# Shaping a nanobody against non-histone chromosomal protein 6

A phenylalanine stands out on the largely polar, helical site considered here, among glutamates, glutamines and basic side chains. It belongs to our target, fungal non-histone chromosomal protein 6, and the binder is a nanobody. Every structure and binding effect described here is predicted by computation, not measured.

Target sequence: MPKAAKGKSGKVEKRRGKKDPNAPKRGLSAYMFFANEQRENVREENPGVSFGQVGKILGERWKALSDKQRAPYEAKAAADKKRYEDEKQAYNAQADGDEEESS

Starting nanobody: QVQLVESGGGLVQAGGSLRLSCAASGSIDTIISMGWYRQAPGKQRELVATIWGDDLTRYADSVKGRFTISRDNAKNTVYLQMNSLKPEDTAVYYCRHKLVGYYESPEYWGQGTQVTVSS

Here is the predicted structure of the unmutated complex.
């Protein structure tokens, strides 16, 4: 039930957490970058395997990488996290900017 | 650039053995995926064996138990030990190398080495 009390000058929740198509998308994980890159290679090397079996093979291959071999994917994930944080900050600043600084 | 050089092919009697080698050279930062393919006359090129990392191997059903893929990281070389060879193993064998962490996962092929198994 909404609180219909005297809260008209209270905090206004502007365009947060809803399915706003302009809201930034969360960053992909290192594994997700790896899986997106390698999915077609796995299909090519294992013709006729199911979608679920492709996922199992991708997981096995991810686990077999060394830290050095995972590093490019971790770098992609870190960059995407920074992209998300920058977009989130800009998105939130747009909402805050509607409150006018010259009051 | 990566260059792949295959060696070890030749003529062998049925039941015999050969070991193929694929040496990789050039600008190689991380070698993770290596494989062997073969193509017999009039047939499509087919996967024979792959190795991912140090020991995650996969084999075509037709060669399981007879062929073994392995690698020597110090030499950037992948091997295919072929035992109990049959005439139907006759083909040109190609080494394939794929890199990880690149935008489109570039792949490289060797020129091929002929394997002929006489009955």
């Amino acid at each position: 039930m909404p609180k219909a009390a005297k809260g008209k000058s209270g905090k206004v929740e502007k365009r947060r957490g809803k399915k706003d198509p302009n809201a930034p998308k969360r960053g992909l994980s290192a594994y997700m970058f790896f899986a997106n890159e390698q999915r077609e290679n796995v299909r090519e090397e294992n013709p006729g395997v199911s979608f679920g079996q492709v996922g199992k093979i991708l997981g096995e291959r991810w686990k077999a990488l060394s830290d050095k071999q995972r590093a490019p994917y971790e770098a992609k994930a870190a960059a995407d996290k920074k992209r998300y944080e920058d977009e989130k900050q800009a998105y939130n600043a747009q909402a805050d900017g509607d409150e006018e600084e010259s009051s | 650039q990566v260059q792949l050089v295959e060696s070890g092919g030749g003529l062998v009697q049925a039941g015999g053995s050969l070991r193929l080698s694929c040496a990789a050279s050039g600008s190689i930062d991380t070698i993770i995926s290596m494989g062997w393919y073969r193509q017999a006359p009039g047939k499509q090129r087919e996967l024979v064996a792959t190795i991912w990392g140090d020991d995650l191997t996969r084999y075509a059903d037709s060669v399981k138990g007879r062929f073994t893929i392995s690698r020597d990281n110090a030499k950037n070389t992948v091997y295919l030990q072929m035992n109990s060879l049959k005439p139907e193993d006759t083909a040109v064998y190609y080494c394939r190398h794929k890199l990880v962490g690149y935008y489109e996962s570039p792949e490289y092929w060797g020129q091929g080495t002929q394997v002929t198994v006489s009955s």

Numbering runs sequentially along each chain, without an antibody scheme. At the start, the binder's CDR2 lies over target Phe34 and the helix bearing Arg61, Ala64 and Leu65. CDR1 reaches target Gln69, while CDR3 faces target Glu37, Asn41, Glu44 and Tyr73.

Each trial modifies the incumbent, the best design so far, and is compared with it. Substitutions are always in the binder, and the residues they contact are the target's.

## 1. Ser33→Asp and Arg96→Leu

Ser33 in CDR1 grazes target Glu45, and Arg96 in CDR3 forms a salt bridge with Glu44. As a result of these substitutions, predicted affinity is lost, and the starting design stays. No reliable pose emerges. Adding an acid and removing a base near glutamates is plausibly unfavorable.

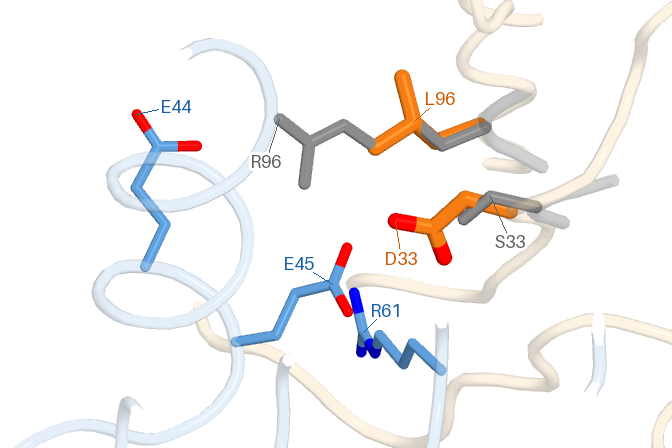
Ser33→Asp and Arg96→Leu near Glu44 and Glu45, with old side chains gray, new ones orange and target residues blue. Throughout, dashed lines are the polar contacts of just the one model drawn; the text goes by what most predictions agree on, which may be fewer bonds.

## 2. Thr30→Ile and Lys98→Arg

Thr30 has no stable contact, while Lys98 hydrogen-bonds to target Asn41 and pairs with Glu44. With both changed, binding rises, per the model, and this design becomes the incumbent.

Ile30 rests against target Lys68, Gln69 and Pro72. Arg98 lies along Asn41 and pairs with Glu45, though it also nears the like-charged Arg61. Binder Gly101 loses its backbone bond to Tyr73. New nonpolar contact and the longer cation could each contribute.

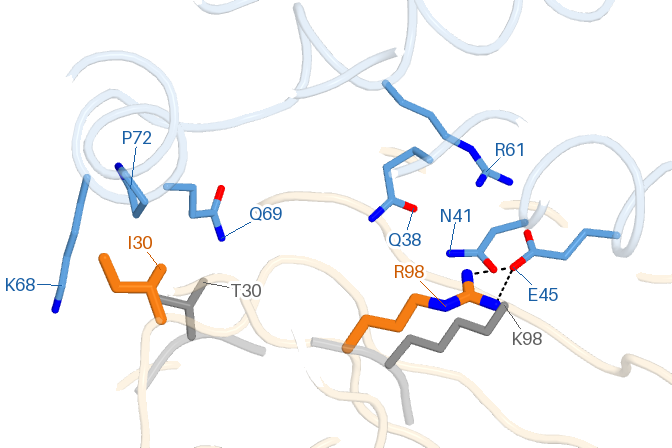
Thr30→Ile and Lys98→Arg with target Asn41, Glu45, Lys68, Gln69 and Pro72.

## 3. Trp52→Phe and Gly101→Thr

Trp52 sits against target Phe34, Gln38, Arg61 and Leu65, and the backbone of Gly101 now bonds to Lys76. The predicted outcome for engagement of the target is an improvement, and both substitutions are carried forward.

Phe52 retains Phe34, Arg61 and Leu65, while Thr101 only brushes Pro72. The smaller ring may fit more comfortably, but the contacts show no obvious gain and neither change is isolated.

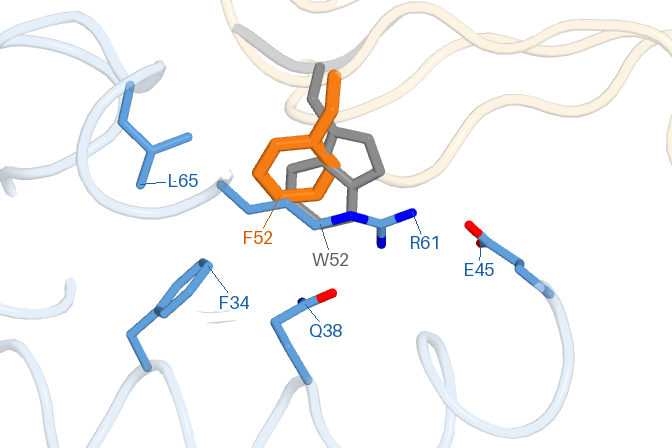
Trp52→Phe with target Phe34, Gln38, Arg61 and Leu65.

## 4. Arg58→His and Arg98→Phe

Arg58 hydrogen-bonds to target Asn46, and Arg98 pairs with Glu45. The short version: worse binding is predicted, so the incumbent stands.

His58 scarcely reaches Glu45 and Asn46, and Phe98 keeps only Asn41. Binder Arg96 regains its salt bridge with Glu44, but this apparently cannot offset removing the other arginines from an acidic region.

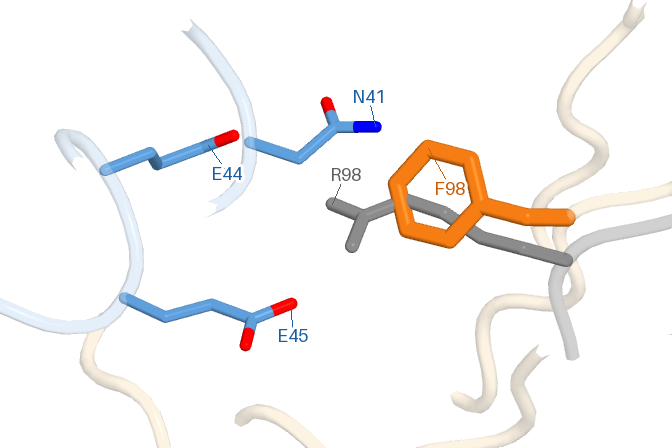
Arg98→Phe with target Asn41, Glu44 and Glu45.

## 5. Phe52→Met

Phe52 contacts target Phe34, Arg61 and Leu65. This substitution costs predicted affinity and is dropped. Met52 still meets Arg61 and Leu65 but loses Phe34, suggesting that a flexible chain fills this space less well than a flat ring.

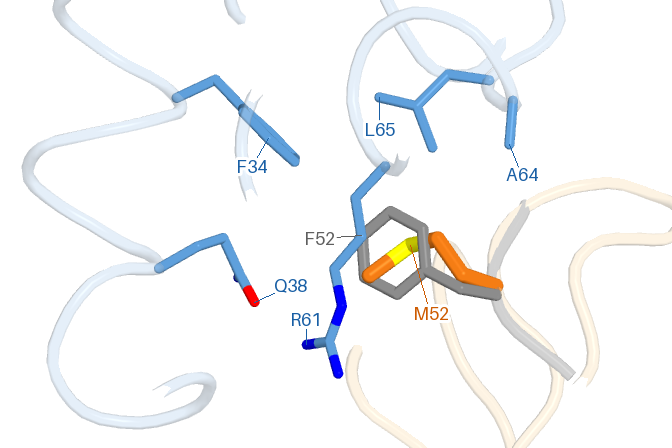
Phe52→Met with target Phe34, Arg61 and Leu65.

## 6. Asp54→Leu and Thr101→Phe

Asp54 makes a backbone-to-backbone hydrogen bond with target Ala64, and Thr101 skims Pro72. With this pair, modelled binding drops, and the incumbent remains.

Both contacts persist, and binder Arg98 even moves away from target Arg61. The larger hydrophobic groups find no new partners, but the contacts do not explain the decline.

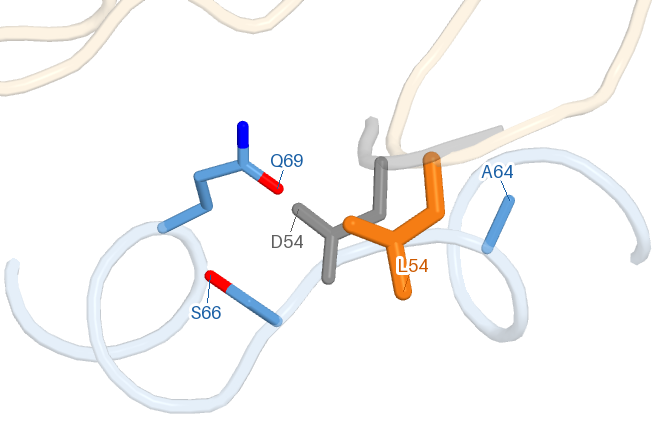
Asp54→Leu with target Ala64, Ser66 and Gln69.

## 7. Asp54→Ala

Asp54, bonded through its backbone to target Ala64, now changes alone. The computed outcome is an improvement, giving a new incumbent.

Ala54 preserves that bond, and the backbones of binder Gly53 and Ala54 both gain hydrogen bonds to target Gln69. A small, uncharged side chain probably lets this turn settle against the target.

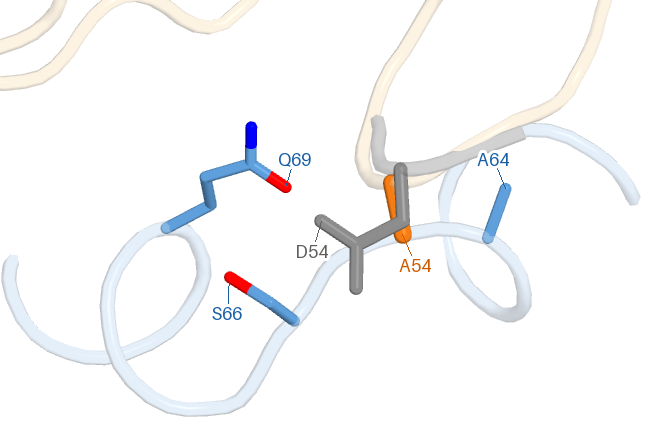
Asp54→Ala with target Ala64, Ser66 and Gln69.

## 8. Gly53→Arg and Arg96→Tyr

Gly53 bonds through its backbone to target Gln69, while Arg96 only grazes Glu45. In short, binding is expected to be much worse, and neither change is kept.

Arg53 leans on Ala64 and Tyr96 hydrogen-bonds to Glu45. However, the backbone bonds from position 53 to Gln69 and from binder Ala54 to Ala64 disappear. A side chain at 53 may pry the turn away, although Tyr96 could share responsibility.

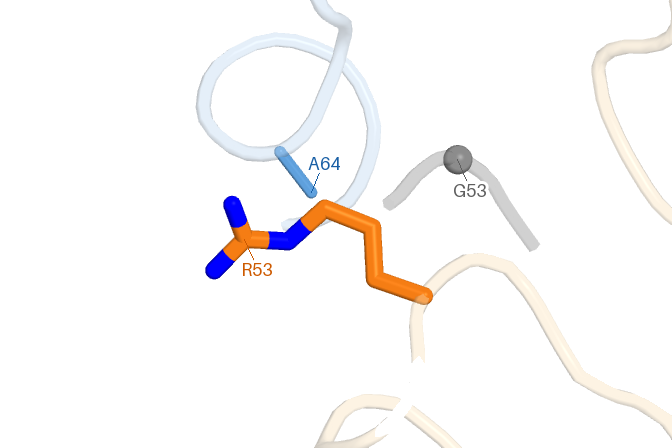
Gly53→Arg beside target Ala64, with the old binder laid onto the new pose.

## 9. Phe52→Asp

In this incumbent, Phe52 touches target Gln38 as well as Phe34, Arg61 and Leu65. Predicted affinity falls sharply with the substitution, which is discarded. The variant has no dependable pose. A short carboxylate is presumably costly to bury beside Phe34 and Leu65, even with Arg61 nearby.

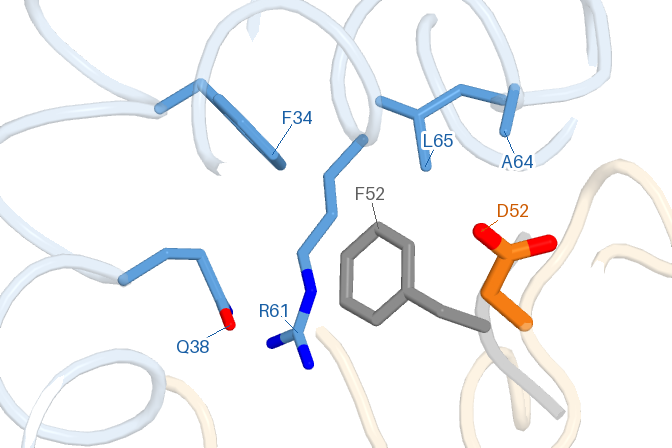
Phe52→Asp laid onto the earlier pose, with target Phe34, Gln38, Arg61 and Leu65.

## 10. Ile32→Leu and Leu56→Val

Ile32 contacts target Leu65 and Tyr73, and Leu56 lies across Glu60, Arg61 and Ala64. On trying these, modelled binding drops, so the incumbent stays.

Leu32 meets Gln69 instead, and Val56 hardly reaches Ala64. The binder's backbone bonds from Gly53 to Gln69 and Ala54 to Ala64 also go. Branching and length seem to matter even among similar hydrophobic residues.

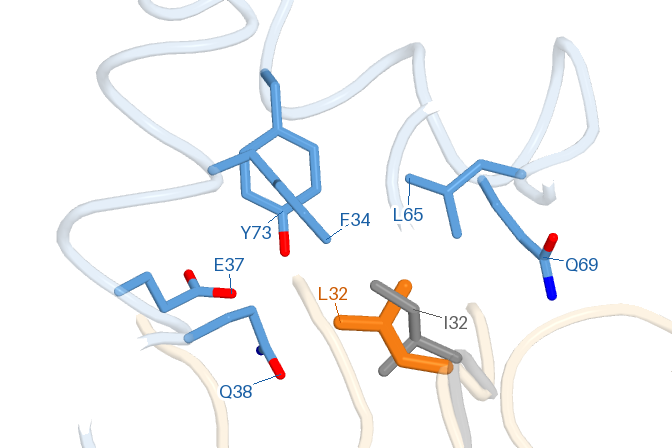
Ile32→Leu with target Leu65, Gln69 and Tyr73.

## 11. Gly53→Thr and Ser105→Val

Gly53 holds target Gln69 through its backbone, and Ser105 hydrogen-bonds to Glu37. The predicted outcome is a large loss, and the pair is set aside.

Thr53 touches Ala64 and bonds to Gln69, but Val105 has no lasting contact. The pose shifts, taking binder Ile30 away from target Lys68, Gln69 and Pro72. Crowding at 53, the missing hydroxyl at 105, or both may be responsible.

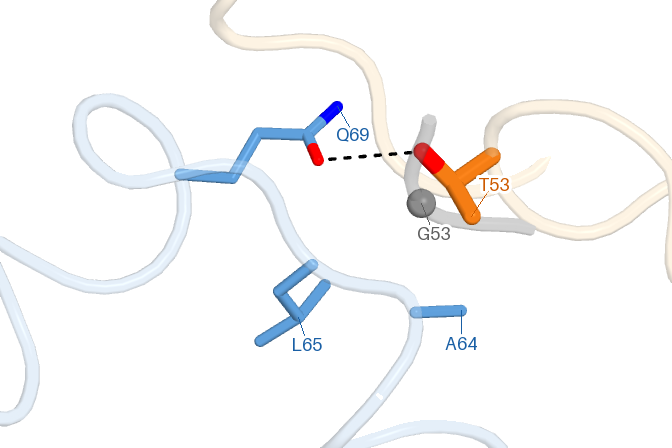
Gly53→Thr with target Ala64, Leu65 and Gln69.

## 12. Arg98→Leu and Val100→Thr

Arg98 now pairs with both target Glu44 and Glu45, and Val100 rests on Pro72 and Tyr73. The short version: predicted binding is far weaker, and the incumbent is unchanged.

Thr100 keeps its neighbors and adds a hydrogen bond to Tyr73. Leu98 only brushes Gln38 and Asn41, and binder Tyr102 loses its backbone bond to target Lys76. The missing salt bridges are the likeliest cause, though not an isolated one.

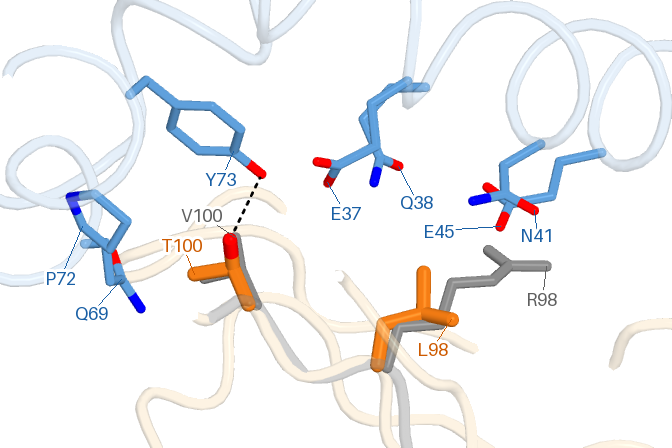
Arg98→Leu and Val100→Thr with target Asn41, Glu45, Pro72 and Tyr73.

## 13. Gly53→Lys

Gly53, with its backbone bond to target Gln69, is the only residue changed. As a result, much predicted affinity is lost, and glycine stays.

Lys53 touches and hydrogen-bonds to both Ala64 and Gln69. Yet binder Ala54 and Leu56 lose their hold on Ala64, and Phe52 leaves Gln38. A new side chain can make contacts of its own while apparently displacing more valuable ones.

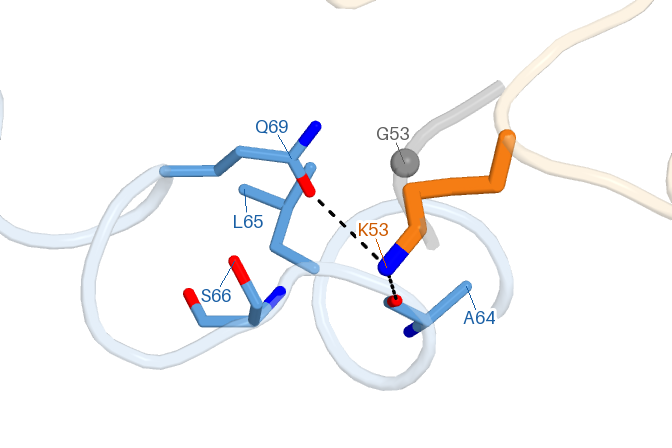
Gly53→Lys with target Ala64, Leu65 and Gln69.

## 14. Phe52→Tyr and Val100→Leu

Phe52 sits among target Phe34, Gln38, Arg61 and Leu65, and Val100 meets Pro72 and Tyr73. With both enlarged, binding drops, per the model, and neither is retained.

Tyr52 adds a hydrogen bond to Gln38, and Leu100 keeps the same partners. CDR3 contacts rearrange: binder Arg98 gains a bond to Asn41 but loses Glu44, and Tyr102 leaves Ala75. Extra bulk at either position may disturb that loop.

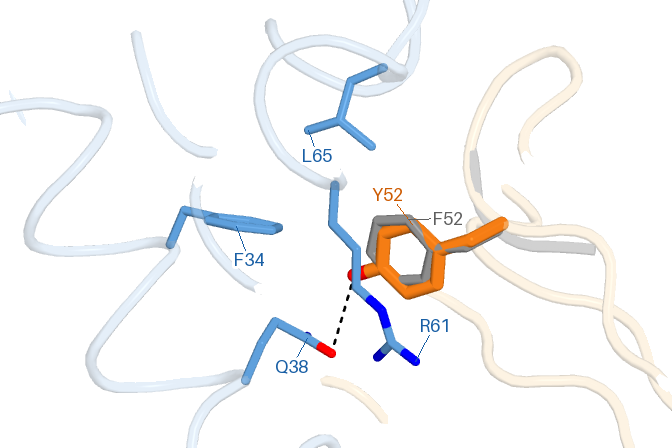
Phe52→Tyr with target Phe34, Gln38, Arg61 and Leu65.

## 15. Ile32→Ala and Ser105→Thr

Ile32 lies against target Leu65 and Tyr73, and Ser105 bonds to Glu37. The outcome for modelled engagement is a large loss, leaving the incumbent in place.

Ala32 just skims Leu65 and Gln69, while Thr105 touches Glu37 without the hydrogen bond. Binder Ile30 loses Pro72, and Gly53 its bond to Gln69. Shrinking position 32 may remove support for these neighbors, though the change at 105 could also contribute.

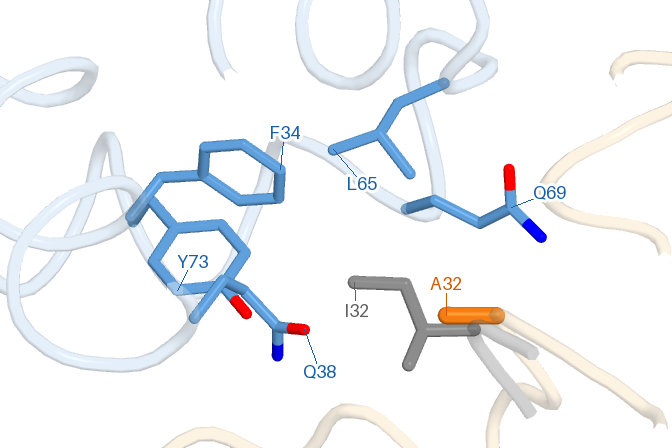
Ile32→Ala with target Leu65, Gln69 and Tyr73.

## 16. Leu56→Tyr and Ser105→Leu

Leu56 covers target Glu60, Arg61 and Ala64, and Ser105 offers its hydroxyl to Glu37. In brief, binding is expected to be worse, and the pair is dropped.

Tyr56 keeps those neighbors and adds a hydrogen bond to Glu60. Leu105 touches Glu37 but has no hydroxyl to bond with it, which may outweigh any benefit at 56.

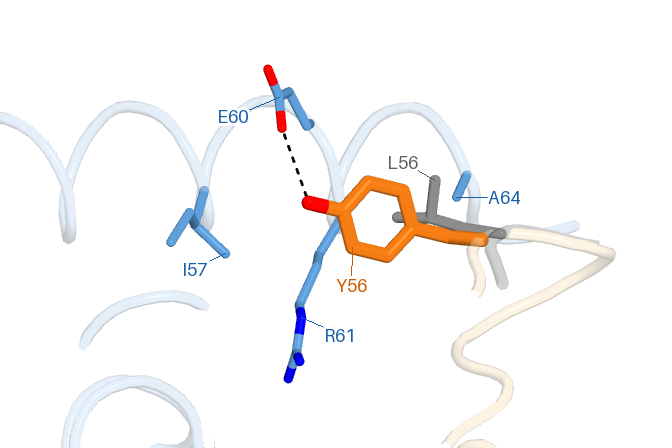
Leu56→Tyr with target Glu60, Arg61 and Ala64.

## 17. Ile31→Phe and Arg58→Thr

The backbone of Ile31 bonds to target Gln69, and Arg58 bonds to Asn46. These substitutions reduce predicted affinity and are not carried forward.

Phe31 preserves the backbone bond, but Thr58 makes no consistent contact, probably being too short to reach Asn46. Binder Tyr102 also loses its bond to target Lys76.

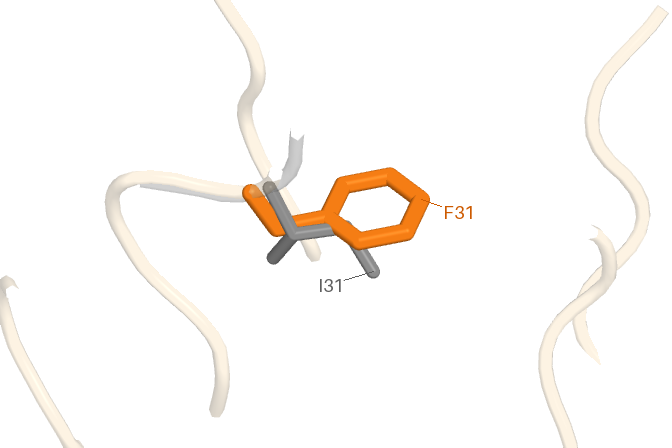
Ile31→Phe, with no target residue close enough to be drawn.

## 18. Gly53→His and Tyr102→Asp

Gly53 bonds to target Gln69, while Tyr102 rests on Ala75 and Lys76 and bonds to the latter through its backbone. With this pair, modelled binding drops steeply, and the incumbent holds.

His53 finds no stable partner, and Asp102 hardly meets Lys76 despite the opposite charge. The pose moves and binder Ile30 loses its contacts. Crowding the turn and removing the ring are both plausible causes.

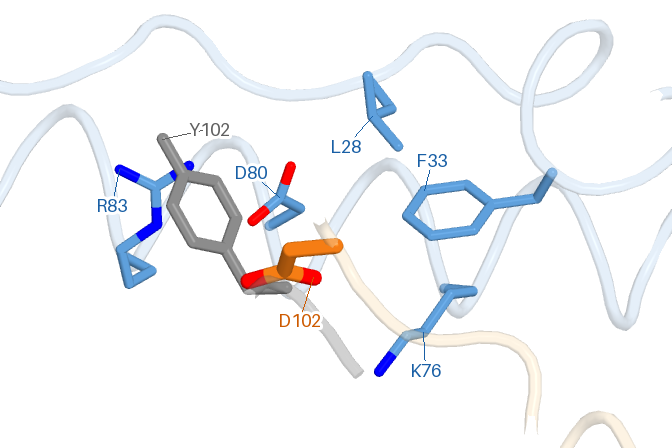
Tyr102→Asp with target Lys76, Asp80 and Arg83, the old binder laid onto the new pose.

## 19. Phe52→Leu and Leu56→Tyr

Phe52 contacts target Phe34, Gln38, Arg61 and Leu65, with Leu56 alongside on Glu60, Arg61 and Ala64. The predicted outcome is a large loss, and both are discarded.

No trustworthy pose is found. Since Tyr56 was accommodated in trial 16, suspicion falls on removing the ring at 52, although the combination may matter.

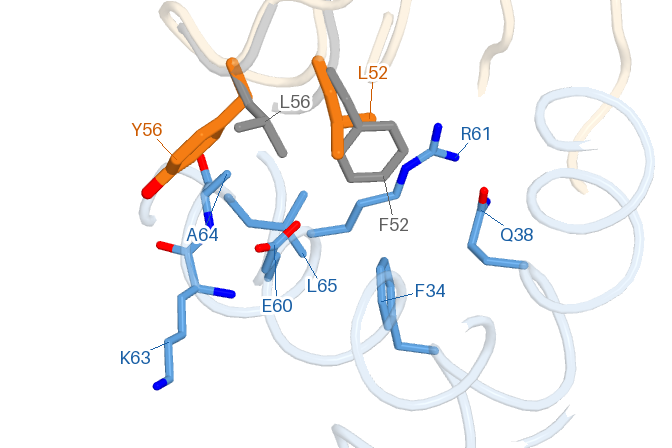
Phe52→Leu and Leu56→Tyr laid onto the earlier pose, with target Phe34, Glu60, Arg61 and Leu65.

## What this target wants from a binder

The best design is the incumbent from trial 7, carrying Thr30→Ile, Trp52→Phe, Asp54→Ala, Lys98→Arg and Gly101→Thr. It is predicted to bind far better than the start, with a confidently modelled interface.

Final nanobody: QVQLVESGGGLVQAGGSLRLSCAASGSIDIIISMGWYRQAPGKQRELVATIFGADLTRYADSVKGRFTISRDNAKNTVYLQMNSLKPEDTAVYYCRHRLVTYYESPEYWGQGTQVTVSS

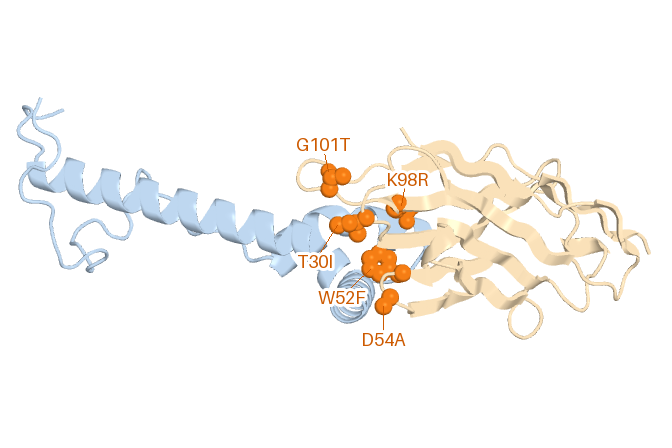
The final complex, with the target pale blue, the binder pale orange and side chains that differ from the start as orange spheres.

The predictions favor an aromatic ring at binder position 52, preferably phenylalanine, against target Phe34, Arg61 and Leu65. Next to it, they favor Gly53 and a small Ala54, whose backbones bond to target Gln69 and Ala64. Single substitutions support these preferences directly.

The other preferences are inferred from paired changes. Binder Ile30, Ile32, Leu56 and Val100 provide fitted nonpolar contact with the helices spanning target Glu60 to Tyr73, and binder Tyr102 extends it to Ala75 and Lys76. On the acidic side, the predictions favor binder Arg98 for target Glu44 and Glu45, Arg58 for Asn46, and the small hydroxyl of Ser105 for Glu37.

They disfavor adding a side chain at 53, removing the ring at 52, shortening the hydrophobic residues at 32 and 56, and stripping positive charge from beside the target's glutamates.